Designing a minibinder against bacterial 3-dehydroquinate dehydratase

The target is a bacterial 3-dehydroquinate dehydratase.

Target sequence: MQETTRPRTEEAESAESIVAEVQRIVQTDPRPESVAESELKVLLVNGPNLNLLGTRQPDIYGSTTLRDIEEKVTKRARELEVDVRCFQSNHEGAIVDFLQKEGPTASGIIINPGALTHYSYTLRDALEAIDKPTIEVHITNIHARELFRRRTITGDAADAVIAGLGWHGYLIALEALFAIPITRRRKQ

Starting binder sequence: MKFPEAEFTINIGKDSRFTITFSQDDDGDLEANIYYEFDDDDEDDEELAEEYIEIILKLFKKIIKEE

In silico complex, binder last:
Amino acid sequence: MQETTRPRTEEAESAESIVAEVQRIVQTDPRPESVAESELKVLLVNGPNLNLLGTRQPDIYGSTTLRDIEEKVTKRARELEVDVRCFQSNHEGAIVDFLQKEGPTASGIIINPGALTHYSYTLRDALEAIDKPTIEVHITNIHARELFRRRTITGDAADAVIAGLGWHGYLIALEALFAIPITRRRKQ
Amino acid sequence: MKFPEAEFTINIGKDSRFTITFSQDDDGDLEANIYYEFDDDDEDDEELAEEYIEIILKLFKKIIKEE
């Protein structure tokens, strides 16, 4: 099961919240079910081996776990009125399936593809087809210092790549998705 | 926060991109250097890059300071 247990933390904040939100929810139609907890949904996707963060080589990757990162990002996102959907898998196809399923309704994607960044045209194609604002994140700086432009295959499908900021890269990615007016214009 | 060296690369325009490289000195002060990854002669892309760089630097300082 890929989703978090969202209903266990909220008290529905029902009528009053809805009334206070009327002006923000411009969608208009009186009959839709309209009750979006949030109009903005961000996917936080982590690829192979990132479930091991915090326990493996903390002198390189830090001691912050993936769960810690998910909690930090979700907490900040709630301050921004953004819903975050988290997913991690060691399986390329599962990541692609998740992106195809959740991507069309997402406002943005934050993805740390792990090693897939170096070779996964399948993931690259999935991200391009979804065509949502996408920021790729890496805990360490994966680019070679030799400046010979080590290519990241999946990074070509992202609007930005952030590397070397540890877990803070995820928070910066969240902020950047909404602070930078990135318009995807790469339709062929 | 402490980090040895970090990069923030933005794809902008058609084939233009820029990279901001971040590092910290001994006092923890932030240093940023900006590089364009490709030569192109699109002046609109350069103007947009300057706008994005300003936003990114503000974001970075905000996030790092709150830590």

Every structure and binding outcome here is a computed prediction, and none has been measured in an experiment.

1. We begin with A6Y/I63R, which scores far below the starting binder, our working design for now. In that binder, A6 on the first strand rests against target G164 and L165, while I63 on the helix lies against target H168 and I172. The variant cannot be placed with confidence. Tyrosine may crowd the strand, or arginine may bring charge to a largely nonpolar contact, but this trial cannot separate the two.

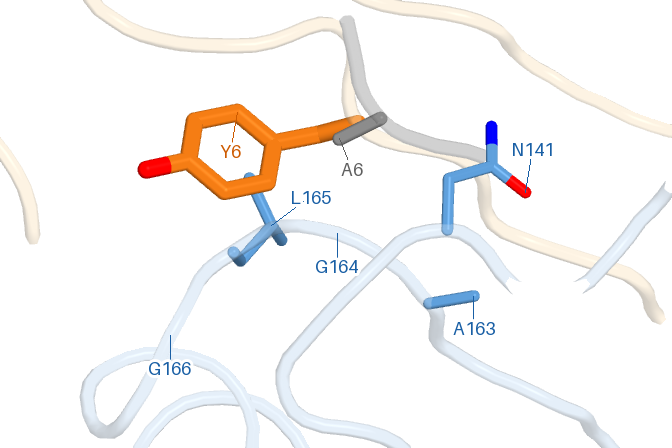
A6Y overlaid on the earlier pose near target N141 and A163 to G166, with the old side chain gray, the new one orange and target residues blue. Here and below, any dashes link polar atoms that lie close in one sampled model; only those that persist from model to model count as bonds in the text.

2. With M1G/A6Y, computed binding goes down sharply, again without a reliable pose. Glycine removes the side chain that M1 lays against target L165 and H168. The tyrosine is common to both trials, so we can suspect a lack of room at binder position 6, though neither tests it alone.

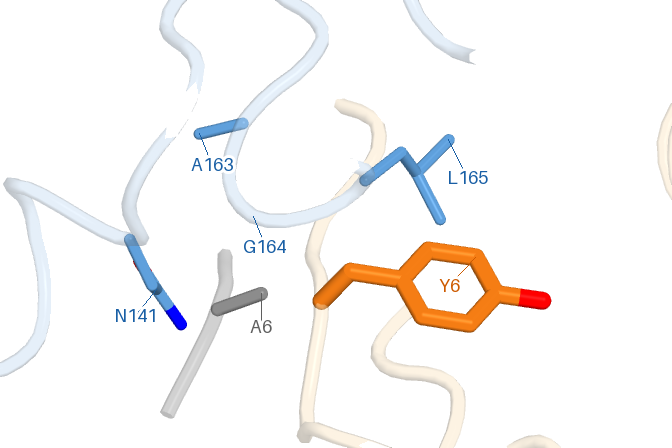
A6Y with target N141, A163, G164 and L165.

3. Next is I55V/F60K, which ranks far worse than the working design. Both positions are on the binder's helix, where I55 touches target A179 and F60 meets target L165 and I172. We have no dependable pose to inspect. Valine merely trims a methyl group, so a charged lysine facing two hydrocarbon side chains is the likelier cause.

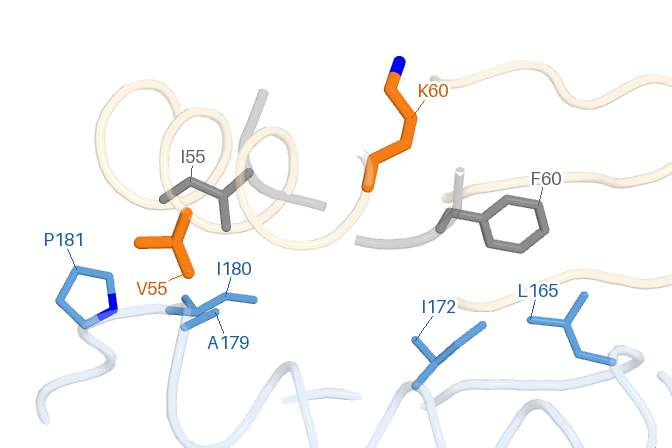
F60K and I55V overlaid on the earlier pose, with target L165, I172 and A179 to P181.

4. For I55T/F60W, predicted binding is reduced. The binder shifts, and T55 meets target I180 in place of A179. W60 keeps target L165 but loses I172, and binder M1 comes away from L165. The larger ring may fit poorly, or threonine may be too polar for its nonpolar neighbor.

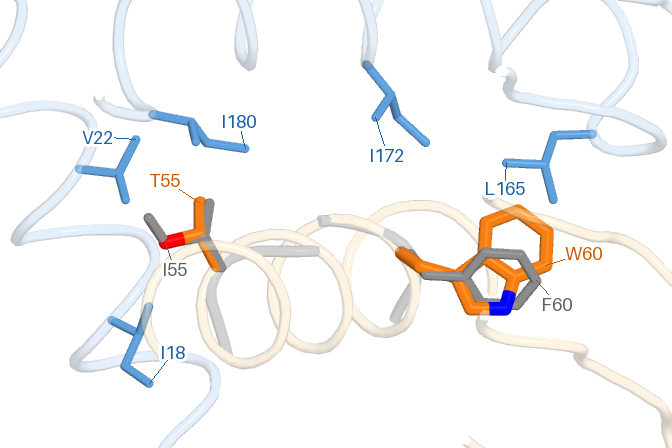
I55T and F60W, with the old binder overlaid on the new pose, near target L165, I172 and I180.

5. The combination M1W/F3I/L59F scores far below the working design. In the binder's opening loop, M1 covers target L165 and H168, and F3 also covers L165; on its helix, L59 lies against target E175 and A176. All three replacements are hydrophobic, yet no convincing pose emerges. Shape probably matters as well, although we cannot say at which position.

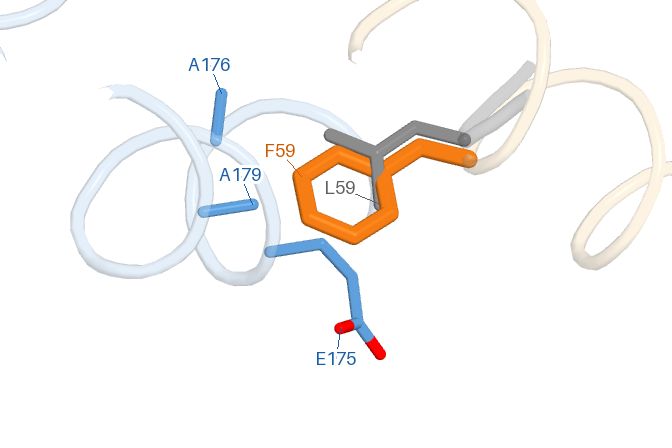
L59F overlaid on the earlier pose, with target E175, A176 and A179.

6. With A6G/D44E/I64L, computed binding goes up, and this becomes the working design. Where A6 sat against target G164 and L165, glycine only brushes those two, N141 and A163. The pose moves, bringing binder F8 onto target A176 and taking M1 off L165. Neither helix position, 44 or 64, has a lasting target contact before or after. Removing the methyl may let the strand settle, but the gain belongs to the three mutations together.

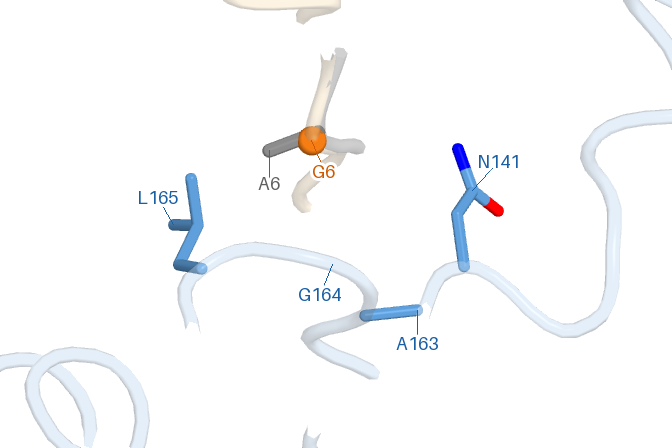
A6G with target N141, A163, G164 and L165.

7. On its own, F60V ranks better, and we carry it forward. Phenylalanine touches target L165 and I172, whereas valine touches only I172. Along the binder's helix, however, I55 picks up target A179, I63 picks up E175, and L64 reaches H168. A smaller nonpolar side chain seems to let its neighbors seat more fully.

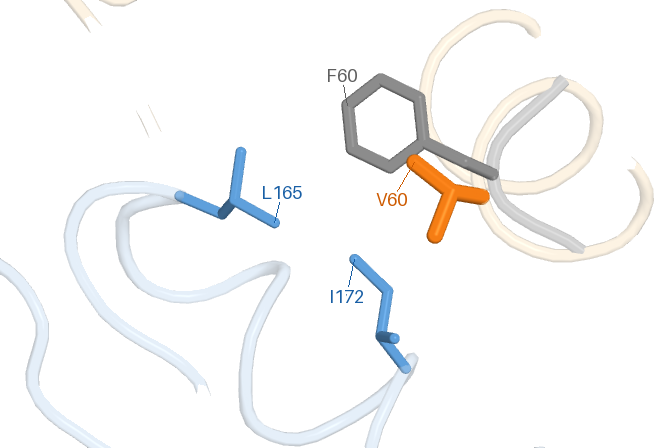
F60V with target L165 and I172.

8. After M1Y, predicted binding is essentially unchanged, so we keep methionine. M1 in the working design touches target L165 and H168; tyrosine retains only H168, in a shifted pose. The binder's tip appears able to accept a ring without profiting from it.

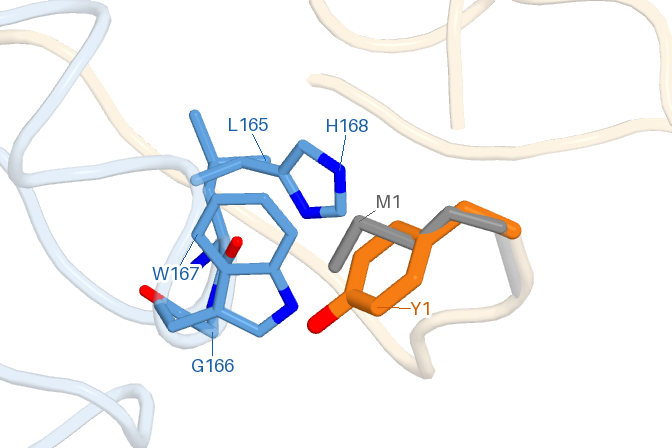
M1Y with target L165, G166, W167 and H168.

9. The mutations M1I/E5S/F8H rank far worse and leave the pose uncertain. Binder M1 touches target L165 and H168, and E5 in the same loop only grazes N141, A163 and G164. F8, on the first strand, fills a hydrophobic patch of target A160, I162, I172 and A176. Putting a polar histidine there is the most plausible cost, though it is not isolated.

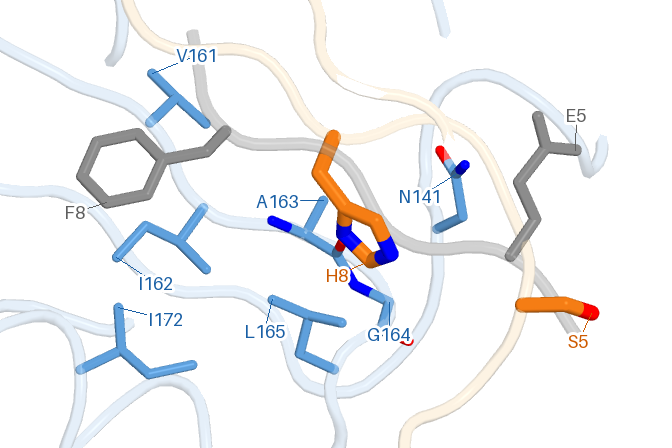
F8H and E5S overlaid on the earlier pose, with target N141, V161 to L165 and I172.

10. G6W scores far below the working design. Tryptophan presses on target G164 and L165, which glycine only skims, and the binder moves. Its I10 gains target A160, while N11 and E67 form hydrogen bonds to the target's G155 backbone and H168, respectively. But E7 loses its packing on target N141, F8 leaves A176, and F22 leaves L165. This single mutation suggests that bulk at position 6 pushes other residues out of place.

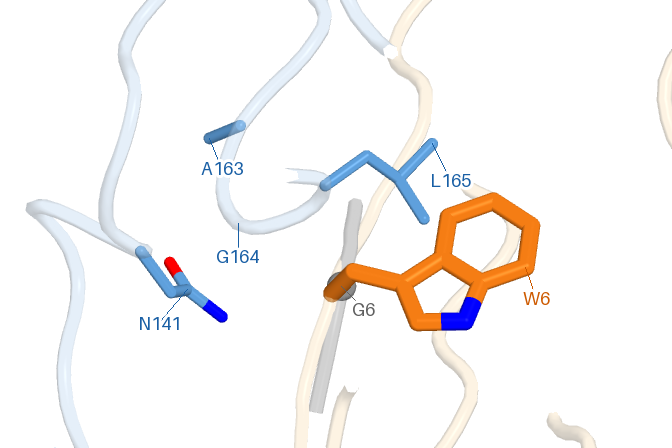
G6W, with the old binder overlaid on the new pose, near target N141 and A163 to L165.

11. M1A/I55V ranks about level with the working design and is not kept. Alanine gives up the binder's hold on target L165 and H168 at position 1, and valine retains target I180 but loses A179. These contacts seem dispensable, which also points toward the lysine as the trouble in trial 3.

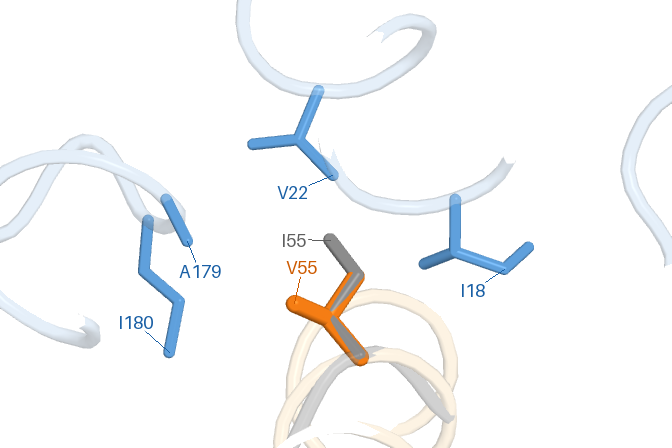
I55V, with the old binder overlaid on the new pose, near target A179 and I180.

12. For F8L/E51D/Y52I, predicted binding is greatly reduced, and the pose changes. L8 holds target I162 but loses the A160, I172 and A176 that phenylalanine reaches. On the binder's helix, I52 keeps target I180 but loses tyrosine's packing on P181 and its hydrogen bond to that residue's backbone. Position 51 has no stable target contact either way. Aliphatic side chains probably cannot cover what the rings do, though we cannot divide the loss between them.

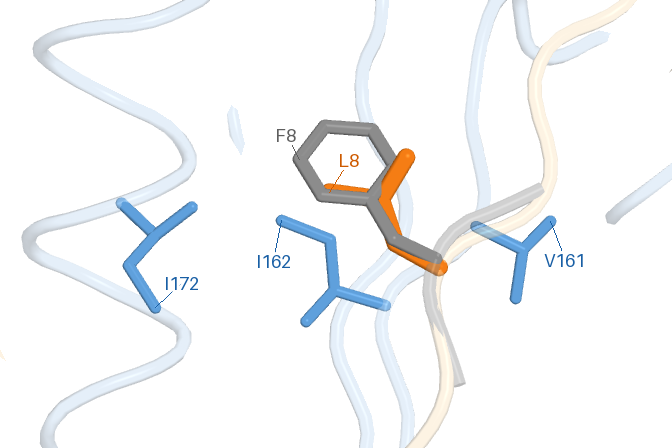
F8L, with the old binder overlaid on the new pose, near target V161, I162 and I172.

13. E7S/I10L, both on the first strand, scores above the working design and replaces it. Serine gives up glutamate's packing and hydrogen bond with target N141 but keeps the backbone hydrogen bond to A163. L10 rests on target I182, whereas I10 only grazes D159, A160 and I180. As the binder moves, Y35 gains target F148, Y52 loses its hydrogen bond to P181, and I55 leaves A179 and I180. The new nonpolar contacts may outweigh those losses, but neither mutation can take sole credit.

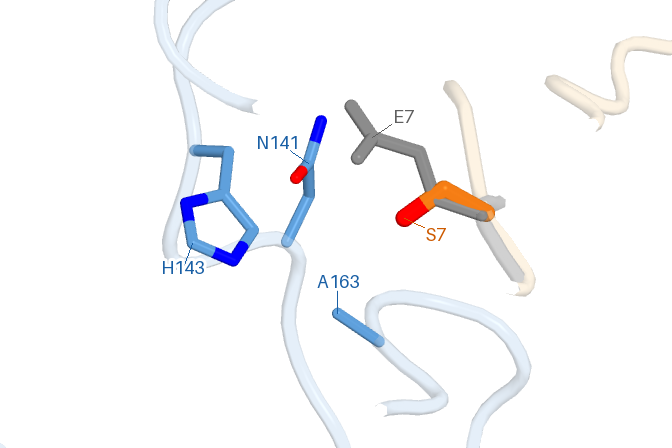
E7S with target N141, H143 and A163.

14. With V60F, computed binding goes down, so valine stays. The ring adds target L165 to valine's contact with I172, and the pose shifts. Binder N11 gains a hydrogen bond to target R151, T21 meets F148, and I55 meets I180, while I63 loses E175. Those gains do not explain the decline, but it agrees with trial 7: the helix seems to sit better with a compact residue here.

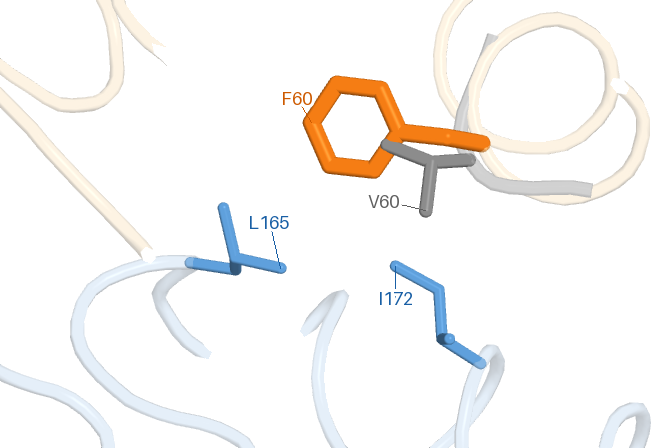
V60F with target L165 and I172.

15. G6Q/R17D ranks far worse, with no trustworthy pose. Glutamine adds bulk where the binder's glycine skims target A163 to L165. On the binder's second strand, R17 lies against target R149 and hydrogen-bonds to its backbone, despite the like charge of R151 nearby. Aspartate might suit those positive charges, but it is short and cannot donate that bond. Either mutation could be responsible.

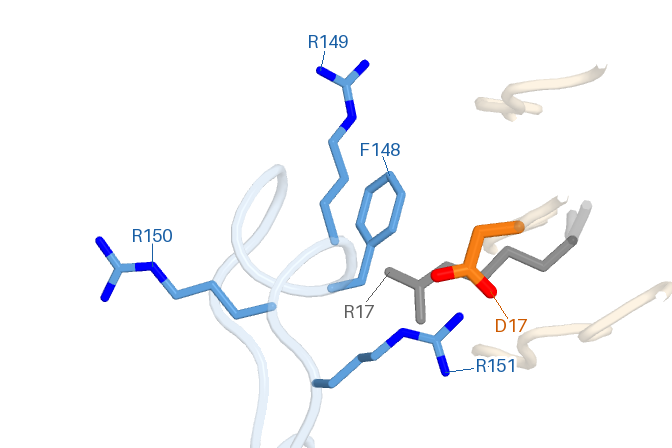
R17D overlaid on the earlier pose, with target F148, R149, R150 and R151.

The best design is therefore the one from trial 13, carrying A6G/E7S/I10L/D44E/F60V/I64L. It ranks far better than the start, and its interface is predicted with confidence.

Final binder sequence: MKFPEGSFTLNIGKDSRFTITFSQDDDGDLEANIYYEFDDDDEEDEELAEEYIEIILKLVKKILKEE

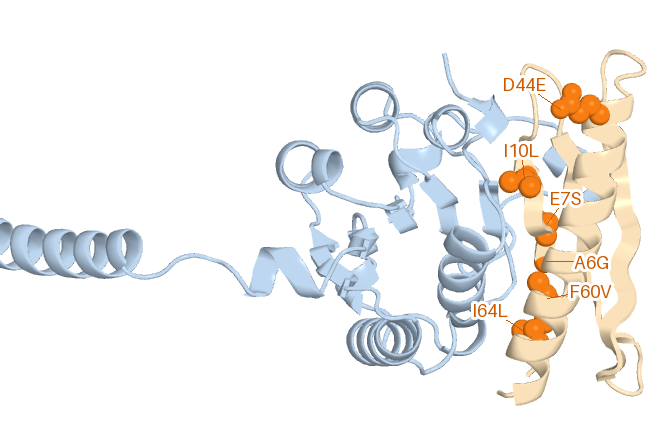
The final complex, with the target pale blue, the binder pale orange and side chains that differ from the start as orange spheres.

What does this target want? The predictions favor a binder strand running alongside the target's own, with backbone hydrogen bonds from binder S7, T9 and N11 to target A163, V161 and D159. On that strand they favor a tiny residue at 6, phenylalanine at 8 to cover target A160, I162, I172 and A176, and leucine at 10 against I182, the last tested only together with S7.

On the binder's helix, the favored face is hydrophobic: Y52 and I56 at target I180, L59 at E175 and A176, a compact V60 at I172, and I63 and L64 at H168. Around this core, binder F3 and F22 cover target L165, T19 and Y35 meet F148, and R17 holds R149. Binder E44 and D45 form salt bridges with target R185 in the final model, though their value is not tested separately.

Binder positions 1 and 55 appear to allow some variation. The predictions argue against bulk at 6 and large rings at 60. More tentatively, since these mutations came in combinations, they disfavor replacing the rings at 8 and 52 or putting charge at 60 and 63.